The target was a DUF3240 family protein from Azohydromonas.

Target sequence: MATTVCLTLLVPTPVQQRVIDFLLAQDAAQVEFSMHAVAARGPLVRMQLDEERVLGFAARTEVKLLLPQPVCEALLPPLRALLAGCDGGFWITPVQRFEAFDATAAAAAGAA

Starting binder sequence: SDWKSATLTVDLFIRDDDPDRARSRALREMRRIRRALKRAARRYDVYIVGLLELEGVDDDNVYHYRLTFYIAYRRR

Structure prediction before any mutation:
Amino acid sequence: MATTVCLTLLVPTPVQQRVIDFLLAQDAAQVEFSMHAVAARGPLVRMQLDEERVLGFAARTEVKLLLPQPVCEALLPPLRALLAGCDGGFWITPVQRFEAFDATAAAAAGAA
Amino acid sequence: SDWKSATLTVDLFIRDDDPDRARSRALREMRRIRRALKRAARRYDVYIVGLLELEGVDDDNVYHYRLTFYIAYRRR
């Protein structure tokens, strides 16, 4: 049974346009995503700016994708290629339940 | 899960004096090929992810785009 997962990418903020361009080239009905700026600390990130070193956190972008699991698996190889050499990473969490507020949007997402 | 995977690579050579138009033409071809693959795979549930990469441009403004399709499929 295909389930919905949340794929979360943590990427350097200058790289985000590369990720956006890649995601926008996909079938829109298969890929829903959002993103936001985060302050990050830990082994996945390197502080590269003096401002970050003073604050103790690196500025990064989180991209969250809500995907059927087979789409997530198909996205990982091109994402690894696109983001090769960047610090950051990804993780996948299960989505227990997903429903669109608008039944029309749900039908379009399923049709594609 | 019973999902299987496949990869298809297509090289496009597009001559255009406008780099933005060349990219738009390459994206249009990617959409066309993706649709054709979905039609050909009627007996399968199919998800297709595409990657467009510019490999280079020669002195005659011929753009070499590589399209890579990552296909997840399962028999219906």

All structures and binding changes described here were computational predictions, not laboratory measurements.

## Mutant 1: Trp3Phe and Tyr47Ser

The binder's Trp3, in a loop, rested on target Pro70, while Tyr47 on strand 2 lay against target Gln30, Pro68, Pro70 and Val71. Shrinking both side chains sharply decreased predicted affinity, and the starting sequence remained the working design. The mutant could not be placed reliably on the target. Losing the broad tyrosine ring seemed the likelier cause, though the two effects were not separated.

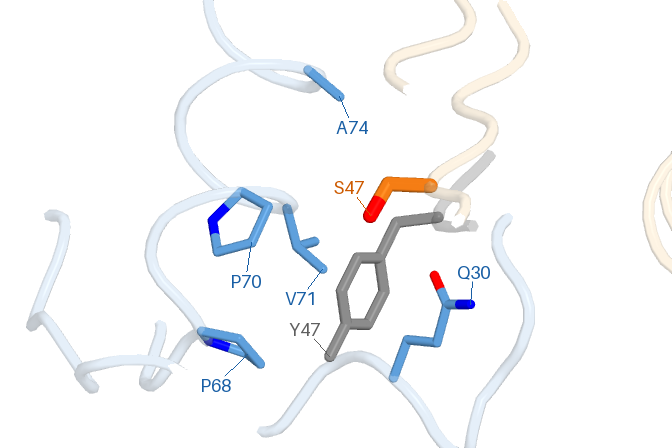
Tyr47Ser near target Gln30, Pro68, Pro70 and Val71, with the old side chain gray, the new one orange and target residues blue. Throughout, dashed lines are the polar contacts of just the one model drawn; the text counts only contacts that most of the models share.

## Mutant 2: Lys38Arg and Tyr70Phe

Lys38 on the binder's helix 1 formed a salt bridge with target Asp27, and Tyr70 on strand 3 covered target Pro77 and Pro78. With these two conservative substitutions, the design ranked worse. Arginine kept the salt bridge and phenylalanine still met both prolines, so the contacts did not explain the decline.

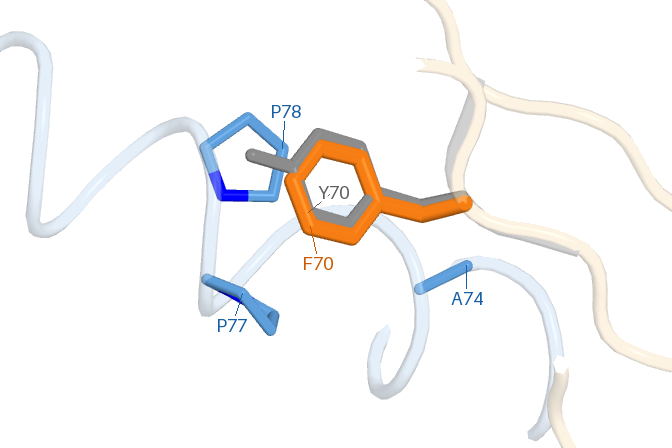
Tyr70Phe beside target Ala74, Pro77 and Pro78.

## Mutant 3: Arg34Trp and Tyr47Trp

Binder Arg34, on helix 1, donated a hydrogen bond to the backbone of target Ala25 and leaned on target Gln26 and Asp27. Tyr47 occupied the patch around target Pro68 and Val71. Tryptophan at both positions was predicted to destabilize the complex severely, and no dependable binding mode emerged. The rigid indoles may have sacrificed the hydrogen bond, crowded the tyrosine's site, or both.

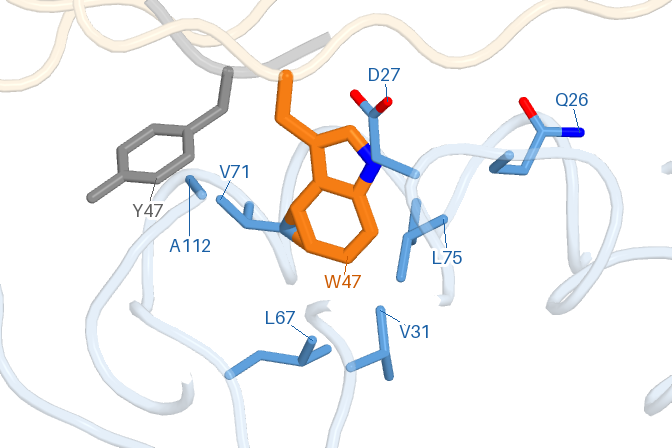
Tyr47Trp with nearby target residues, including Gln26, Asp27, Val31 and Val71.

## Mutant 4: Lys38Asp

This substitution reversed the charge of the binder residue paired with target Asp27. Predicted binding was much weaker, and the binder's position became uncertain. The probable reason was electrostatic: a long cationic side chain had given way to a short carboxylate that would repel its former partner.

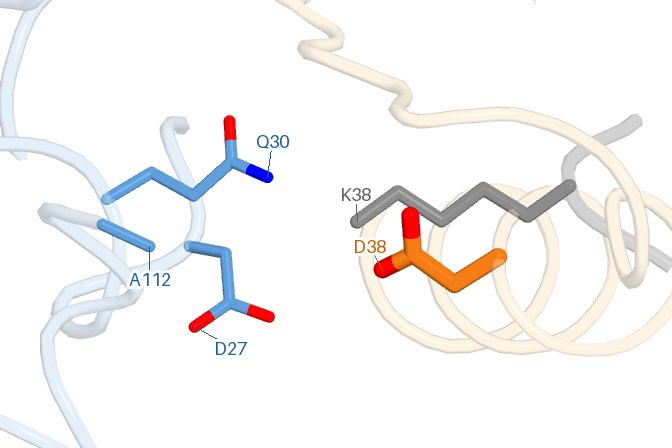
Lys38Asp near target Asp27 and Gln30.

## Mutant 5: Ser5Met and Leu51Phe

Ser5 on the binder's strand 1 had no persistent partner, whereas Leu51 on strand 2 touched target Phe22 and Pro78. Enlarging both increased predicted affinity, and this mutant became the working design.

Met5 now reached target Glu73 and Ala74. Phe51 retained the leucine's contacts and extended to target Ala81 and Leu82. Both substitutions plausibly buried more surface along the target helix, so neither could take sole credit.

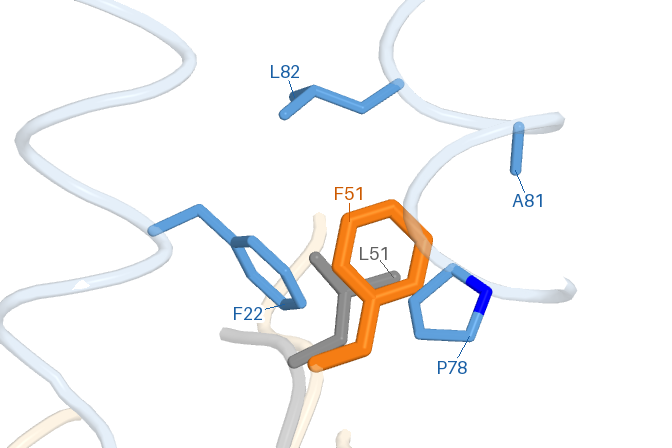
Leu51Phe among target Phe22, Pro78, Ala81 and Leu82.

## Mutant 6: Leu27Trp and Ile48Thr

On the binder, Leu27 of helix 1 grazed target Ala25, and Ile48 of strand 2 brushed target Gln26 and Gln30. The double mutant ranked far below the working design and gave no trustworthy docked structure. Such light contacts hardly accounted for the drop. A bulky indole and a polar threonine may instead have disturbed the binder's own packing.

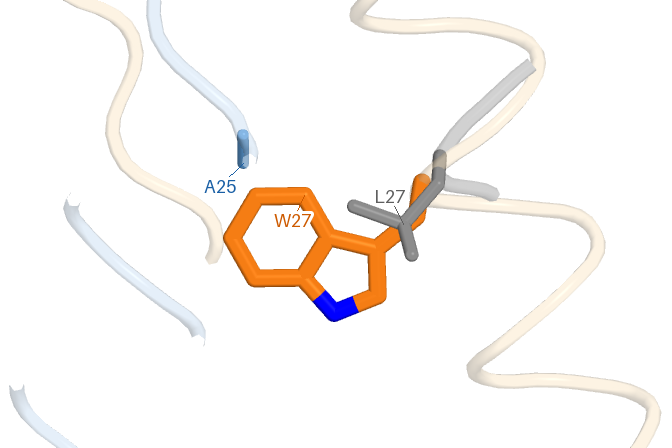
Leu27Trp next to target Ala25.

## Mutant 7: Phe13Tyr and Ile48Val

Binder Phe13, on strand 1, made no lasting contact with the target, and Ile48 only skimmed target Gln26 and Gln30. Adding a hydroxyl to the first and trimming a carbon from the second was predicted to stabilize the complex. Both substitutions were carried forward.

Tyr13 still had no steady partner, Val48 grazed only target Gln26, and neighbouring Val49 lost its contact with target Phe22. Nothing in these contacts explained the gain.

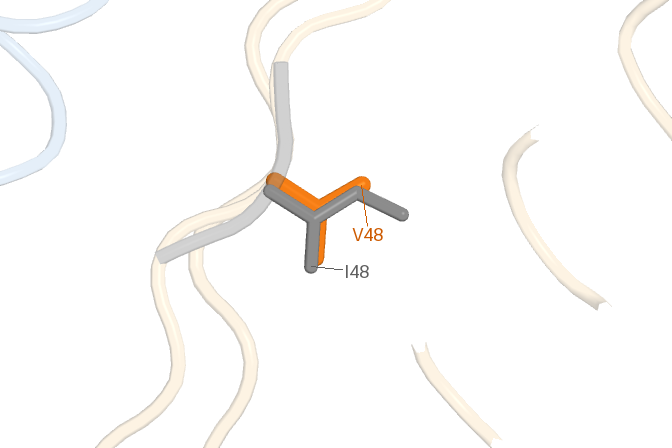
Ile48Val in the binder, with no target residue near enough to be drawn.

## Mutant 8: Ala72Pro

Ala72 on the binder's strand 3 sat against target Pro70. Predicted binding was stronger with proline, which joined the working design. Pro72 touched target Ala74 as well as Pro70, and elsewhere binder Arg34 picked up packing against target Asp27. Proline often disrupts strands, but here its ring probably added useful nonpolar surface and may have stiffened the backbone in a suitable shape.

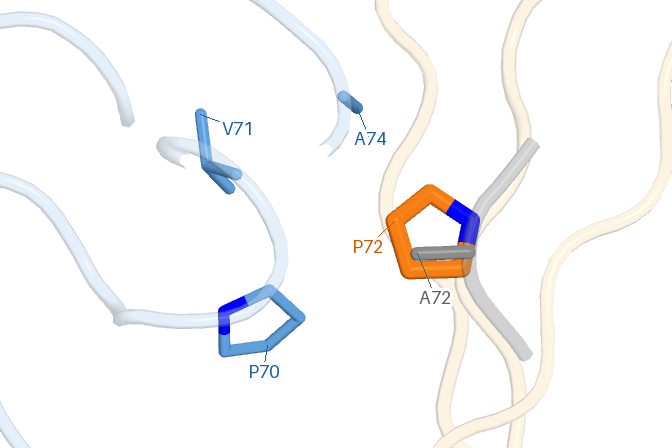
Ala72Pro beside target Pro70, Val71 and Ala74.

## Mutant 9: Met30Trp and Tyr47Lys

Binder Met30, on helix 1, lay over target Ala25, while Tyr47 spanned target Gln30, Pro68, Pro70 and Val71. Predicted affinity fell steeply when both were replaced, and the modelled complex was too uncertain to read contacts from. Lysine would put a charge on a mostly nonpolar patch, and tryptophan might not fit where the flexible methionine had. Either could have been responsible.

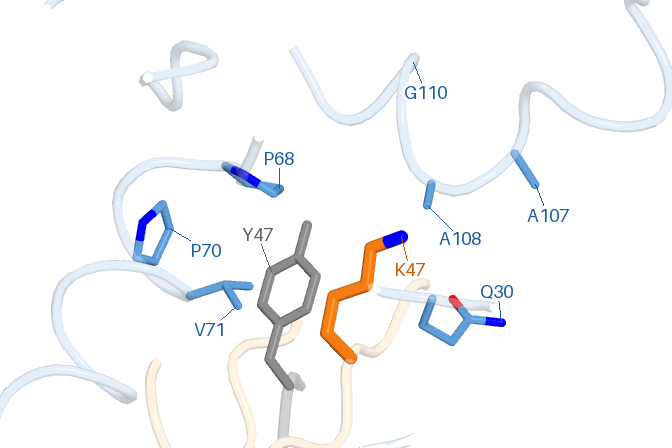
Tyr47Lys with target residues including Gln30, Pro68, Pro70 and Val71.

## Mutant 10: Lys38Arg and Tyr47Ala

These substitutions changed the binder lysine paired with target Asp27 and removed the ring lying across target Gln30, Pro68, Pro70 and Val71. The mutant ranked far worse. Ala47 kept just a glancing contact with target Val71, and Arg38 had no stable partner. Since arginine had held the salt bridge in mutant 2, losing the tyrosine may have loosened the interface beyond its own site.

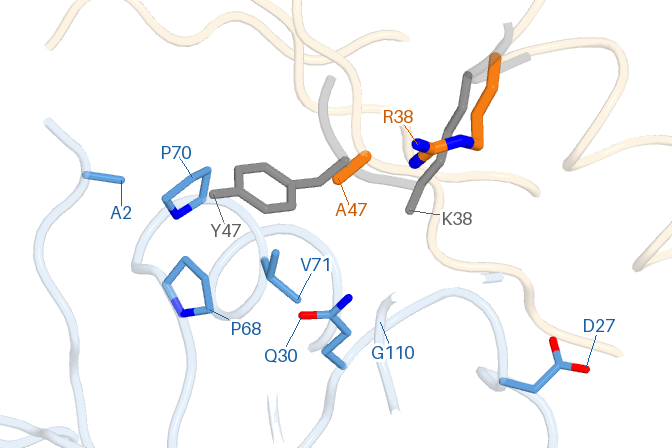
Tyr47Ala and Lys38Arg near target Asp27, Gln30, Pro68, Pro70 and Val71.

## Mutant 11: Met30Arg and Tyr70Gln

In the working design, Met30 covered target Ala25, and Tyr70 lay along target Ala74, Pro77 and Pro78. Making both more polar was predicted to destabilize the complex greatly. No convincing bound arrangement was found. Alanine and proline side chains offer no hydrogen-bonding partners, so burying arginine or glutamine against them would probably cost hydration for little return.

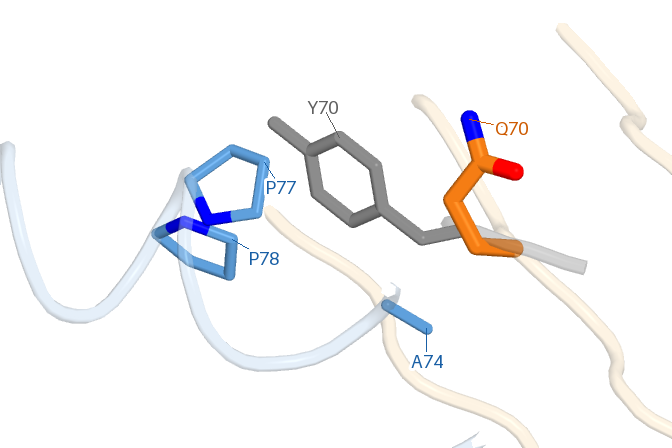
Tyr70Gln beside target Ala74, Pro77 and Pro78.

## Mutant 12: Tyr47His and Val48Ile

Two neighbours on the binder's strand 2 changed together: Tyr47, which contacted target Gln30, Pro68, Pro70 and Val71, and Val48, which lightly touched target Gln26 and Gln30. Predicted affinity decreased.

His47 held the two prolines and the valine but lost Gln30, while Ile48 made a backbone hydrogen bond to that glutamine. The smaller, more polar ring was probably only a partial substitute for tyrosine. However, Val48Ile also undid half of mutant 7 and may have contributed.

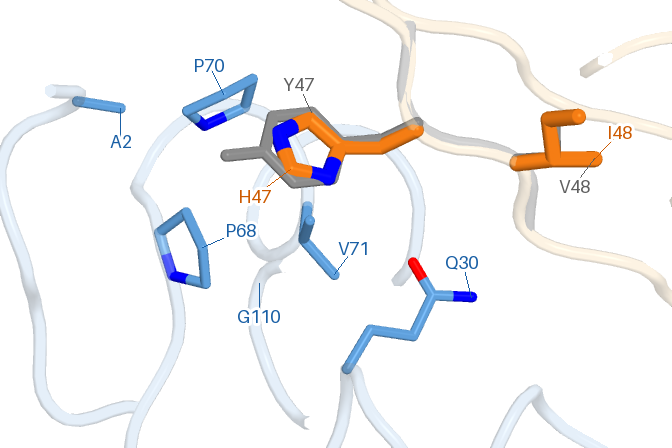
Tyr47His and Val48Ile near target Gln30, Pro68, Pro70 and Val71.

## Mutant 13: Lys38Ala and Phe51Leu

Binder Lys38 supplied the salt bridge to target Asp27, and Phe51 filled the site formed by target Phe22, Pro78, Ala81 and Leu82. With both side chains cut back, predicted binding was far weaker. Ala38 no longer engaged the target, and Leu51 reached only Phe22 and Pro78. The large drop probably reflected the combined loss of an ion pair and nonpolar burial.

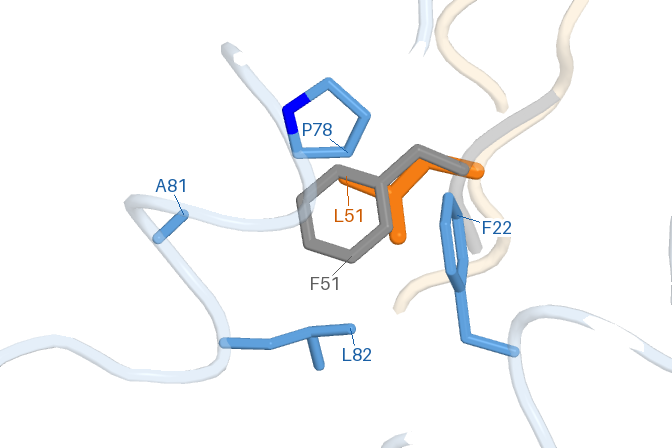
Phe51Leu among target Phe22, Pro78, Ala81 and Leu82.

## Mutant 14: Leu27Val and Arg74Gly

Both binder positions were peripheral: Leu27 just reached target Ala25, and Arg74 on strand 3 brushed target Met1 and Ala2. This pair ranked below the working design. Neither new residue held a target contact, and binder Met5 lost its packing against target Glu73. Glycine may have made the strand more flexible, or valine may have suited the helix less well than leucine.

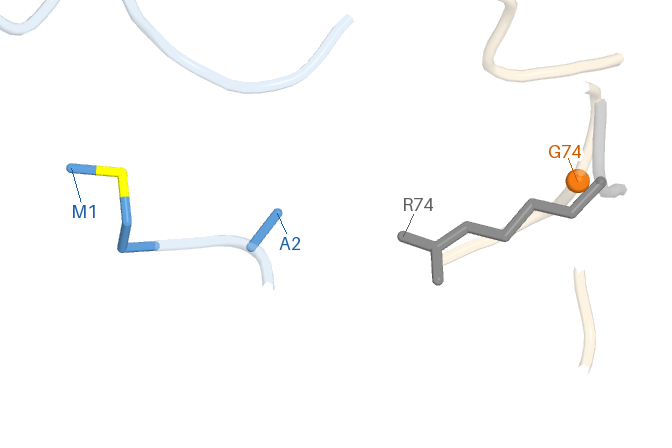
Arg74Gly near target Met1 and Ala2.

## Mutant 15: Val48Thr

Binder Val48, in marginal contact with target Gln26 and Gln30, was exchanged for a polar residue of similar shape. Predicted affinity was essentially unchanged, and valine stayed in the working design. Thr48 formed a backbone hydrogen bond to target Gln30 without any evident net benefit. This tolerance of threonine pointed to Leu27Trp as the likelier problem in mutant 6, although the backgrounds differed.

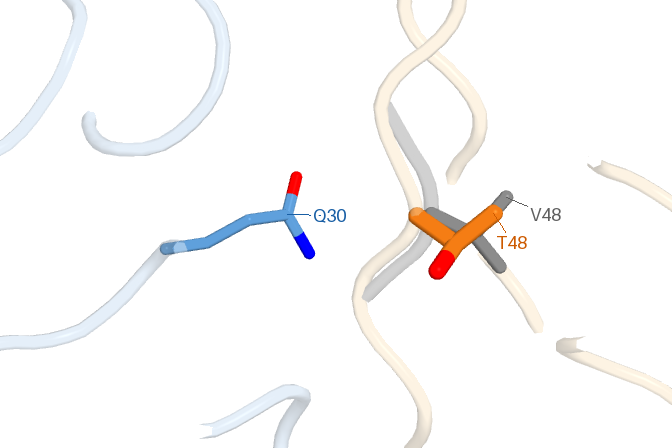
Val48Thr next to target Gln30.

## Mutant 16: Tyr47Lys and Phe51His

The binder's Tyr47 lay on the patch around target Pro68 and Val71, and Phe51 on that around target Phe22 and Leu82. Replacing them brought a large decrease in predicted affinity. Lys47 touched only target Val71, while His51 kept target Phe22 and Pro78 but lost Ala81 and Leu82. Both patches appeared to prefer broad hydrophobic faces to these more polar side chains.

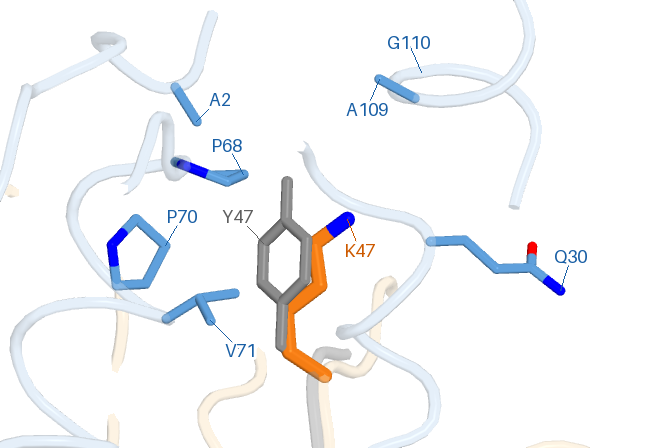
Tyr47Lys shown against target Gln30, Pro68, Pro70 and Val71.

## Mutant 17: Tyr70Phe and Arg74Ala

Binder Tyr70 rested on target Ala74, Pro77 and Pro78, and Arg74 made faint contact with target Met1 and Ala2. The mutant ranked about level with the working design and was not adopted.

Phe70 preserved the tyrosine's packing, and the new alanine had no steady partner. Apparently neither the hydroxyl nor the arginine was essential. That cast suspicion on Lys38Arg in mutant 2, and on the introduced glycine or valine in mutant 14, though none had been tested alone.

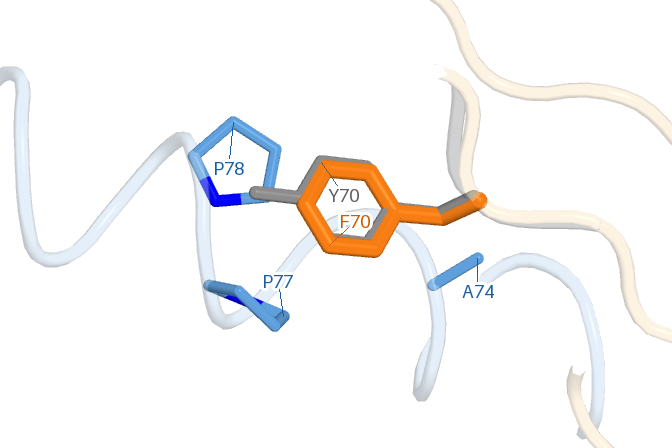
Tyr70Phe alongside target Ala74, Pro77 and Pro78.

## Mutant 18: Phe51Met

Here a flexible side chain replaced the binder ring that contacted target Phe22, Pro78, Ala81 and Leu82. The substitution was predicted to destabilize the complex. Like leucine and histidine, Met51 reached only Phe22 and Pro78. This isolated change suggested that hydrophobicity was not enough, and that the size and shape of the phenyl ring mattered.

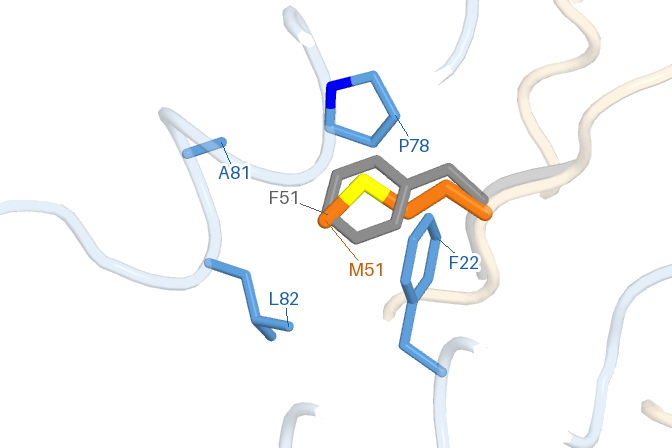
Phe51Met among target Phe22, Pro78, Ala81 and Leu82.

## Mutant 19: Val49Gln and Phe51Tyr

On the binder's strand 2, Val49 nestled against target Ala74 and Leu75, and Phe51 against target Phe22, Pro78, Ala81 and Leu82. Predicted binding became much weaker, leaving no well-defined complex. Each substitution brought a polar group to a nonpolar surface, so the cost of burying the amide, the hydroxyl or both was a plausible cause.

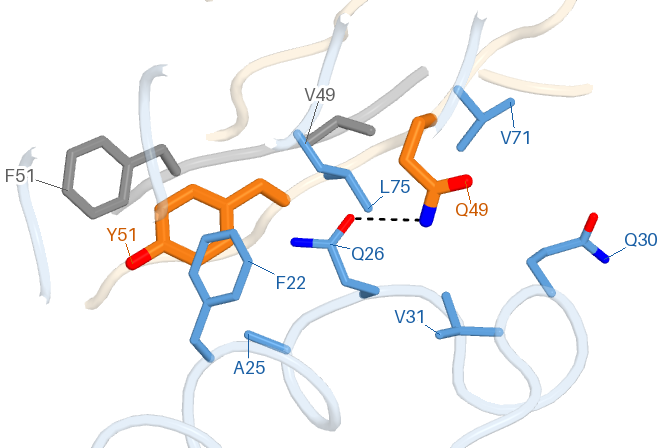
Val49Gln and Phe51Tyr with target residues including Phe22, Gln26, Val71 and Leu75.

## The final design

The best design overall was mutant 8, which carried Ser5Met, Phe13Tyr, Ile48Val, Leu51Phe and Ala72Pro. It ranked far better than the starting binder, and its interface was predicted with confidence.

Final binder sequence: SDWKMATLTVDLYIRDDDPDRARSRALREMRRIRRALKRAARRYDVYVVGFLELEGVDDDNVYHYRLTFYIPYRRR

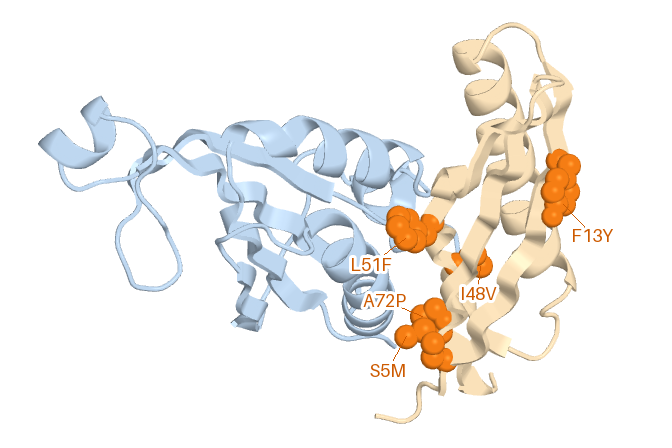
The final complex, with the target pale blue, the binder pale orange and side chains that differ from the start as orange spheres.

## What this target wants from a binder

The predictions favored a largely hydrophobic sheet face laid along the target helix running from Pro70 to Leu82. Binder strand 2 carried much of it, with tyrosine at 47 over target Pro68, Pro70 and Val71, a compact valine at 49 against target Ala74 and Leu75, and phenylalanine at 51 stretching from target Phe22 to Leu82. Around these sat the binder's Trp3, Met5 and Pro72, and an aromatic ring at 70 whose hydroxyl seemed optional. Only Pro72 had shown its benefit as a lone substitution.

At target residues 25 to 27, the favored design combined packing with polar contacts. Binder Met30 covered target Ala25, Arg34 hydrogen-bonded to that alanine's backbone, and the backbone of Gly50 bonded to target Gln26. Lysine was the preferred partner at binder position 38 for target Asp27.

The predictions argued against an acid at binder position 38 and against replacing Tyr47 or Phe51, even with other rings. On the less certain evidence of paired substitutions, they also disfavored arginine at 30, glutamine at 49 or 70, and tryptophan at helix positions 27, 30 or 34.